Antibody Fv design against an AsnC/Lrp ligand binding domain

A serine in a surface loop is the hub of this site, approached by both chains of the antibody. The target is a transcription regulator AsnC/Lrp ligand binding domain-containing protein from Nitrososphaerota. All structures and binding effects here are computed, and would need experiments to confirm them.

Target: MAVQAYVFITTRAGKAKDVAEQVGKISGCRLACMITGRYDVLVLIEAEDLKKLTDTVLSKIHTIDGVERTETAIVV

Starting Fv: VH: QVQLVQSGAEVKKPGASVKVSCKAFGYTFTSYSMHWVRQAPGQGLEWVGWIYPLFGVAKYAQKFQGRVTMTRDTSISTAYMELSRLRSDDTAVYYCARVGFYGTQDYFGVWGQGTMVTVSS VL: DIQMTQSPSSVSASVGDRVTIACRASQDIDDYLNWYQQRPGKAPQLLIYAADNLQSGVPSRFSGSGSGTDFTLTINSLQPEDFATYYCQQSDLKPFTFGGGTKLEIK

This is the structural model for those sequences.
Amino acid sequence: MAVQAYVFITTRAGKAKDVAEQVGKISGCRLACMITGRYDVLVLIEAEDLKKLTDTVLSKIHTIDGVERTETAIVV
Amino acid sequence: QVQLVQSGAEVKKPGASVKVSCKAFGYTFTSYSMHWVRQAPGQGLEWVGWIYPLFGVAKYAQKFQGRVTMTRDTSISTAYMELSRLRSDDTAVYYCARVGFYGTQDYFGVWGQGTMVTVSS
Amino acid sequence: DIQMTQSPSSVSASVGDRVTIACRASQDIDDYLNWYQQRPGKAPQLLIYAADNLQSGVPSRFSGSGSGTDFTLTINSLQPEDFATYYCQQSDLKPFTFGGGTKLEIK
């Protein structure tokens, strides 16, 4: 069964749009949009298992220029 | 049985629009991305774009940006692709394909039968 | 966008032969590479996902290999029903682009 997670991203000033666009291209990404408040970008990702989610998708997100912090909420 | 059934062939004149439908059966329509791929006669496969039906969020390949719109009607489990300002080089078979995935990788595991769109004067 | 280069564009072979089709990505895509078979007049069908995993129902004479930028589809002991066009496709970054295809003709 697939695991879904929301990822909340904090970006450097002025980078939120670029980060949302780049994250949206990643395989497994179903939603990437700019948001207001504590975080700058909201992401929905799907993965076959939690290890793939953390080892692969989150690693790819962290390589994107402008990403500072992520917090991940696993859908139960 | 997972199945995608597309609308029938269309003949259009240059400058017109076409809207192709793709009805989904046998799975939760809102839970899987739907992609559109086209193939001109005698040519290879070309990715057009995708939609995530739950949110209705769609993205398109750059060459189609501004001419293509992808939508869905979740009440009848149907995805749509509309292409406007048609040209003769838009003549192609248009396929819908549902995403399956392995780990974090998307693949096109289920394809519709294709819809031939012919653009001629 | 990630460009996918596929070779050869066509190949003619006999039943029982071993056929190898190559696919190269313009950048490192890890193992995010799929292979599809398309028989004349039909929609494409998935053969291999994640470079080397056979889709359910695909005969074991098909195999895939590679990672990074260079990938290979191999058909061992070619059968008459393998007459088709084969496409590679990267699934690392959208747009999910395809190779140009390889038409396999059986003598």

Numbering runs sequentially along each chain, not by an antibody scheme. The serine, target S27, belongs to a loop held by CDR-L3, CDR-L1 and CDR-H3. Nearby, CDR-H2 lies over the strand residues R30, L31 and L44 of the target, and CDR-H3 extends to target E46 and E48. Each candidate is made from the best design so far, the parent.

1. Heavy-chain Y52→W makes the Fv a far poorer predicted binder than the parent. The tyrosine, in CDR-H2, rests against target R30 and L44. The mutant cannot be placed reliably on the target, so it is only an inference that the larger indole does not fit there.

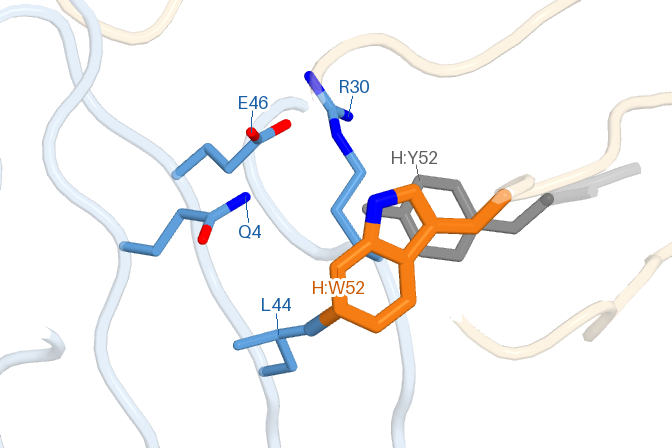
Heavy-chain Y52→W, with the old side chain gray, the new one orange, and target Q4, R30, L44 and E46 blue. The close-ups each come from a single predicted structure, whose polar contacts are dashed; the text follows the consensus of the predictions, so the two can differ.

2. With light-chain K94→R, predicted binding trails the parent's by a wide margin. This CDR-L3 lysine hydrogen-bonds to the backbone of target G24, I26 and C29, where a helix runs out into the loop. Arginine keeps the charge but yields no dependable complex. Probably the carbonyls converge on a compact ammonium group and cannot accommodate a broad, flat guanidinium.

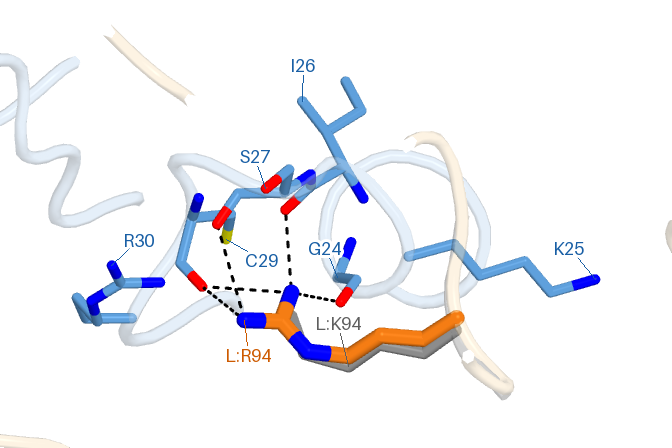
Light-chain K94→R beside target G24, K25, I26 and C29.

3. If heavy-chain D106→H + light-chain Y32→Q is applied, binding is expected to fall sharply. The CDR-H3 aspartate forms a salt bridge with target R30 and a hydrogen bond to the G28 backbone, while the CDR-L1 tyrosine covers target S27 and bonds to K60. The new binding mode is uncertain, and losing either the charge or the tyrosine ring could be responsible.

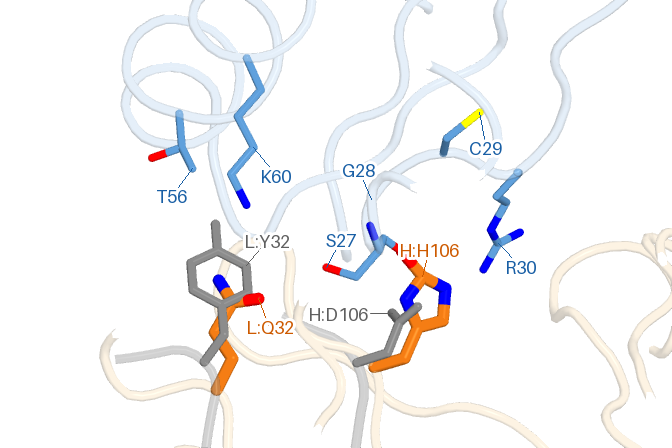
Heavy-chain D106→H + light-chain Y32→Q with target S27, G28, R30 and K60.

4. Heavy-chain F55→Y + light-chain K94→L is computed to be strongly affinity-reducing. The CDR-H2 phenylalanine lies on target L31 and L44, and tyrosine would bring a hydroxyl to that nonpolar patch. Leucine cannot donate the lysine's side-chain hydrogen bonds. The latter seems the likelier cause, but the candidate has no trustworthy structure and the mutations are not separated.

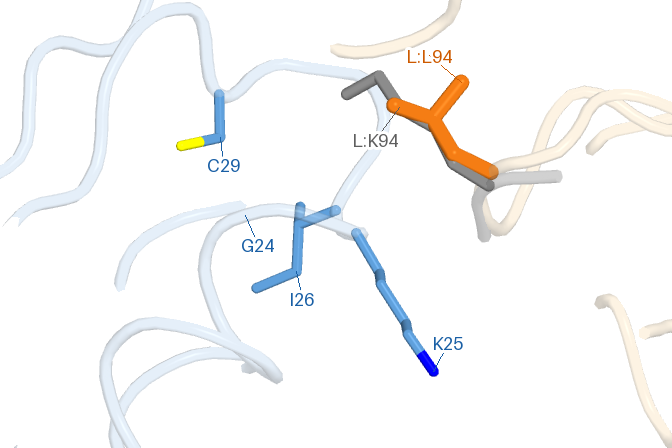
Light-chain K94→L with target G24, K25, I26 and C29.

5. The Fv is changed by heavy-chain V99→Y + light-chain Y32→R, and the prediction is impaired binding. The valine, in CDR-H3, only grazes target R30, and a tyrosine may crowd that space. Arginine would put a positive charge near target K60, where the light-chain tyrosine makes a hydrogen bond. With no settled model of the complex, both explanations remain conjecture.

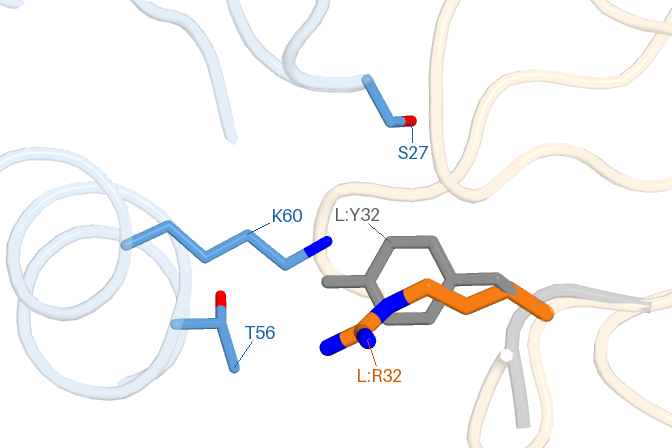
Light-chain Y32→R near target S27, T56 and K60.

6. Heavy-chain F101→L makes the Fv a far better predicted binder than the parent. In CDR-H3, the phenylalanine contacts target A2 and E46, whereas leucine contacts E46 and A47. The smaller, branched side chain may sit more comfortably along the strand, though so modest a shift does not fully explain the gain. This candidate becomes the parent.

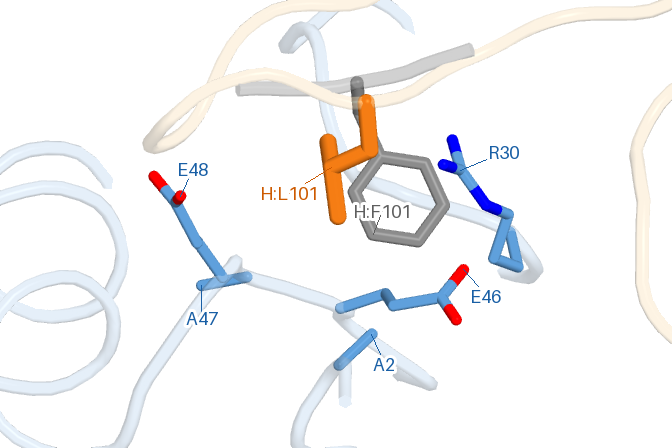
Heavy-chain F101→L with target A2, E46, A47 and E48.

7. With light-chain F96→Y, predicted binding resembles the parent's. The CDR-L3 phenylalanine leans on target S27, and tyrosine hydrogen-bonds to it instead. Meanwhile heavy-chain D106 loses its bond to the backbone of target G28, so gain and loss may cancel. The mutation is not kept.

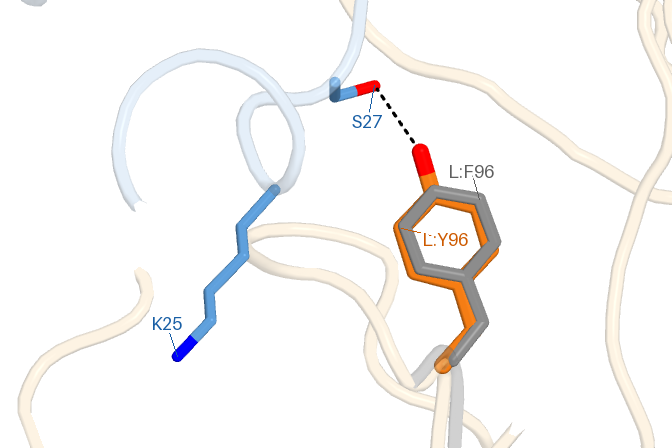
Light-chain F96→Y beside target K25 and S27.

8. If heavy-chain F55→I is applied, binding is expected to go down. In the current parent the ring spans target Y6, L31 and L44, but isoleucine reaches only L31. Being hydrophobic is apparently not enough here; the patch seems to need the breadth of the ring.

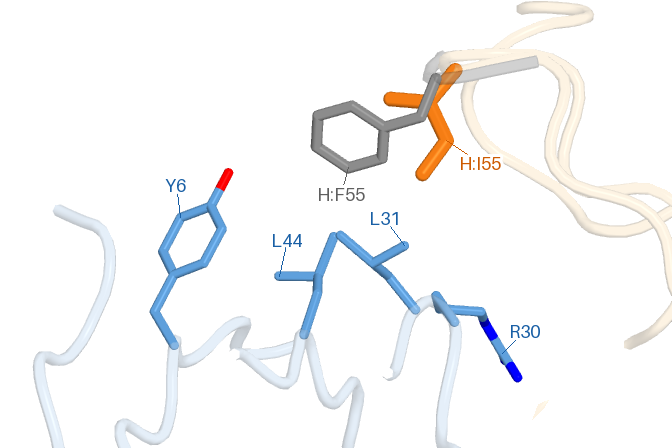
Heavy-chain F55→I with target Y6, L31 and L44.

9. Heavy-chain F55→V + light-chain L93→D comes out as strongly affinity-reducing in the prediction. Valine is smaller still than isoleucine and would presumably cover little of the same patch. Aspartate replaces a CDR-L3 leucine that lies against target K25 and I26. No convincing docked arrangement emerges, and the loss cannot be apportioned between them.

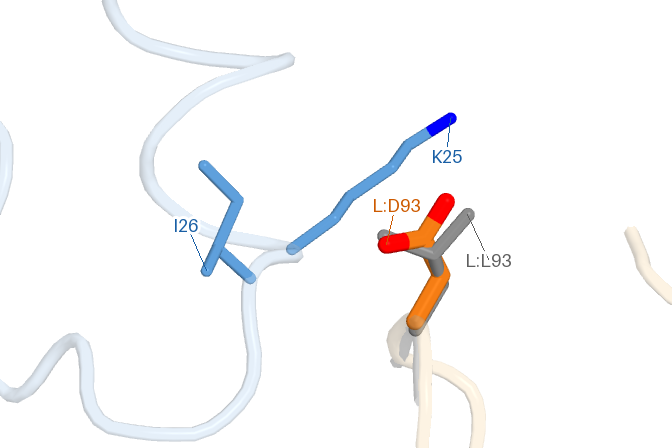
Light-chain L93→D next to target K25 and I26.

10. The Fv is changed by heavy-chain L54→K, with no net effect on predicted binding. Neither side chain keeps a persistent contact with the target, which probably explains why this CDR-H2 position tolerates such different chemistry. The parent stays.

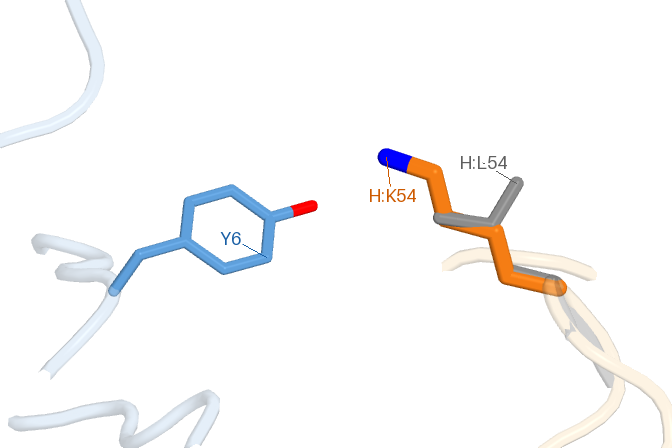
Heavy-chain L54→K with target Y6.

11. Heavy-chain S31→R + light-chain L93→E + light-chain F96→Y makes the Fv a better predicted binder than the parent. The CDR-H1 arginine brushes target E46, as the serine does, and also M1. The glutamate keeps the contact with target K25, whose charge it complements, but gives up I26 and forms no salt bridge. The tyrosine again bonds to target S27, while hydrogen bonds from heavy-chain D106 to target G28 and light-chain D92 to target S27 disappear. Since the tyrosine alone is neutral, the gain presumably involves the other mutations, but the contacts do not explain it. All three carry forward.

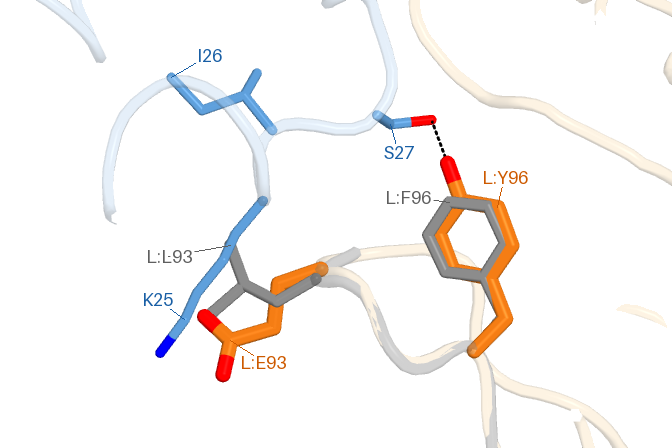
Light-chain L93→E + F96→Y with target K25, I26 and S27.

12. With heavy-chain F55→I + heavy-chain L101→F + light-chain K94→M, predicted binding falls far behind the parent's. The complex is too uncertain to read contacts from, but earlier single mutations favor phenylalanine at 55 and leucine at 101, and both are removed. Methionine is roughly lysine's shape yet lacks the ammonium group that engages the target backbone, so all three may contribute.

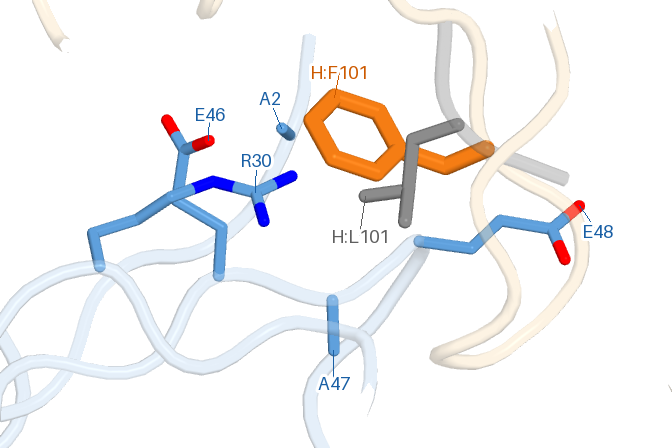
Heavy-chain L101→F with target A2, E46, A47 and E48.

13. If heavy-chain S33→T + heavy-chain T104→S + light-chain Y96→H is applied, binding is expected to drop steeply. In CDR-H1, threonine turns a glancing contact with target R30 into packing and a hydrogen bond. In CDR-H3, serine gains a bond to target T56 but loses the threonine's packing against the helix residues K52, T56 and V57. Histidine touches target S27 without the tyrosine's hydrogen bond. The lost helix packing is a plausible cause, though not an isolated one; evidently new hydrogen bonds do not guarantee a gain.

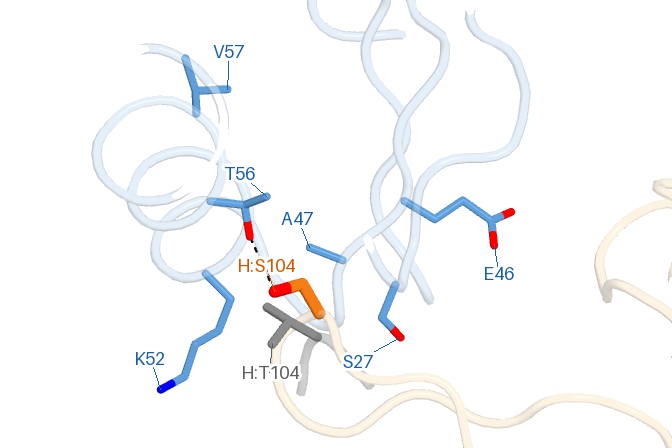
Heavy-chain T104→S with target S27, K52, T56 and V57.

14. Heavy-chain R31→G + S33→G + Y52→A is predicted to be strongly affinity-reducing. The CDR-H1 residues make only marginal contacts, but in this parent the tyrosine bonds to target Q4 as well as covering R30 and L44. The mutant finds no well-defined position on the target. Removing the ring probably leaves a gap, and the glycines may also loosen CDR-H1.

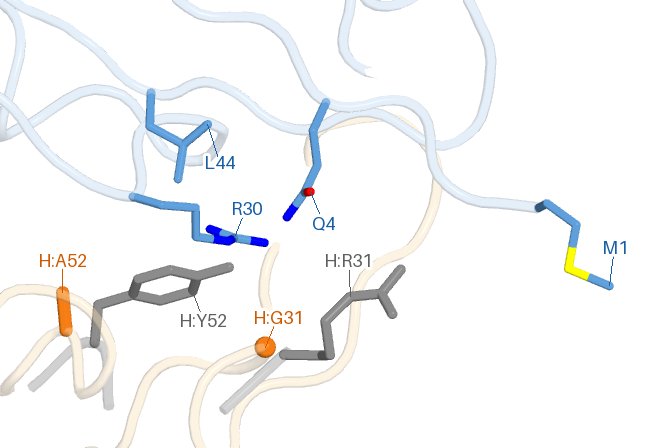
Heavy-chain Y52→A + R31→G with target M1, Q4, R30 and L44.

15. The Fv is changed by heavy-chain L54→K + G100→D, and the prediction is enhanced binding. The lysine now just reaches target Y6, while position 100 in CDR-H3 has no lasting target contact before or after. Elsewhere, hydrogen bonds return from heavy-chain D106 to target G28 and from light-chain Y32 to target K60, and heavy-chain T104 loses its backbone bond to target S27. The lysine alone is neutral in an earlier parent, so the aspartate or the pair may act indirectly, perhaps by adjusting CDR-H3. Both are kept.

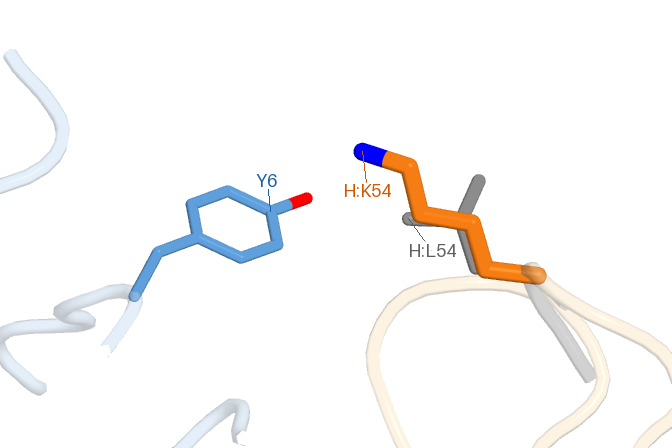
Heavy-chain L54→K near target Y6.

The best design is candidate 15, predicted to bind far better than the start and modelled with a confident interface. It carries heavy-chain S31→R + L54→K + G100→D + F101→L and light-chain L93→E + F96→Y.

Final Fv: VH: QVQLVQSGAEVKKPGASVKVSCKAFGYTFTRYSMHWVRQAPGQGLEWVGWIYPKFGVAKYAQKFQGRVTMTRDTSISTAYMELSRLRSDDTAVYYCARVDLYGTQDYFGVWGQGTMVTVSS VL: DIQMTQSPSSVSASVGDRVTIACRASQDIDDYLNWYQQRPGKAPQLLIYAADNLQSGVPSRFSGSGSGTDFTLTINSLQPEDFATYYCQQSDEKPYTFGGGTKLEIK

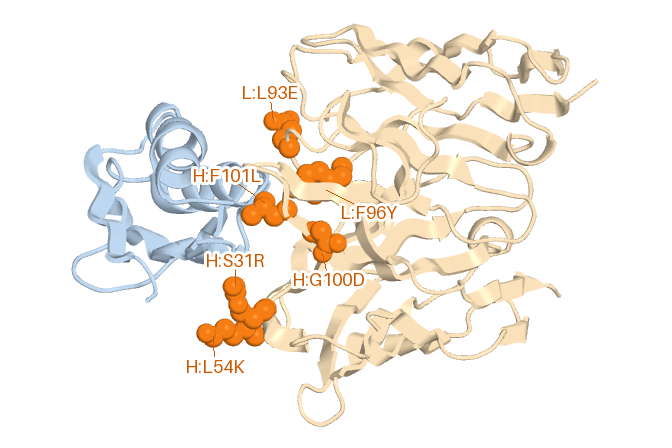
The final complex, with the target pale blue, the Fv pale orange, and side chains that differ from the start as orange spheres.

The predictions favor a polar grip on the loop around target S27. That means lysine at light-chain 94 for the backbone carbonyls, where even arginine is no substitute. Heavy-chain D106, paired with target R30, and light-chain Y32, reaching target K60, also look worth keeping, although they are changed only in combinations. Light-chain 96 accepts phenylalanine or tyrosine. Heavy-chain W50 and G103 and light-chain D92 make contacts too, but are untested.

Around the loop, the predictions favor closely fitted packing from the heavy chain: tyrosine at 52 over target R30 and L44, phenylalanine at 55 on target Y6 and L31, leucine at 101 against target E46 and A47, and probably threonine at 104 on the helix. Charged side chains are accommodated at heavy-chain 31, 54 and 100, which have little target contact, and glutamate at light-chain 93. What they disfavor is enlarging heavy-chain 52, trading the ring at heavy-chain 55 for a small branched side chain, restoring phenylalanine at heavy-chain 101, and replacing light-chain K94.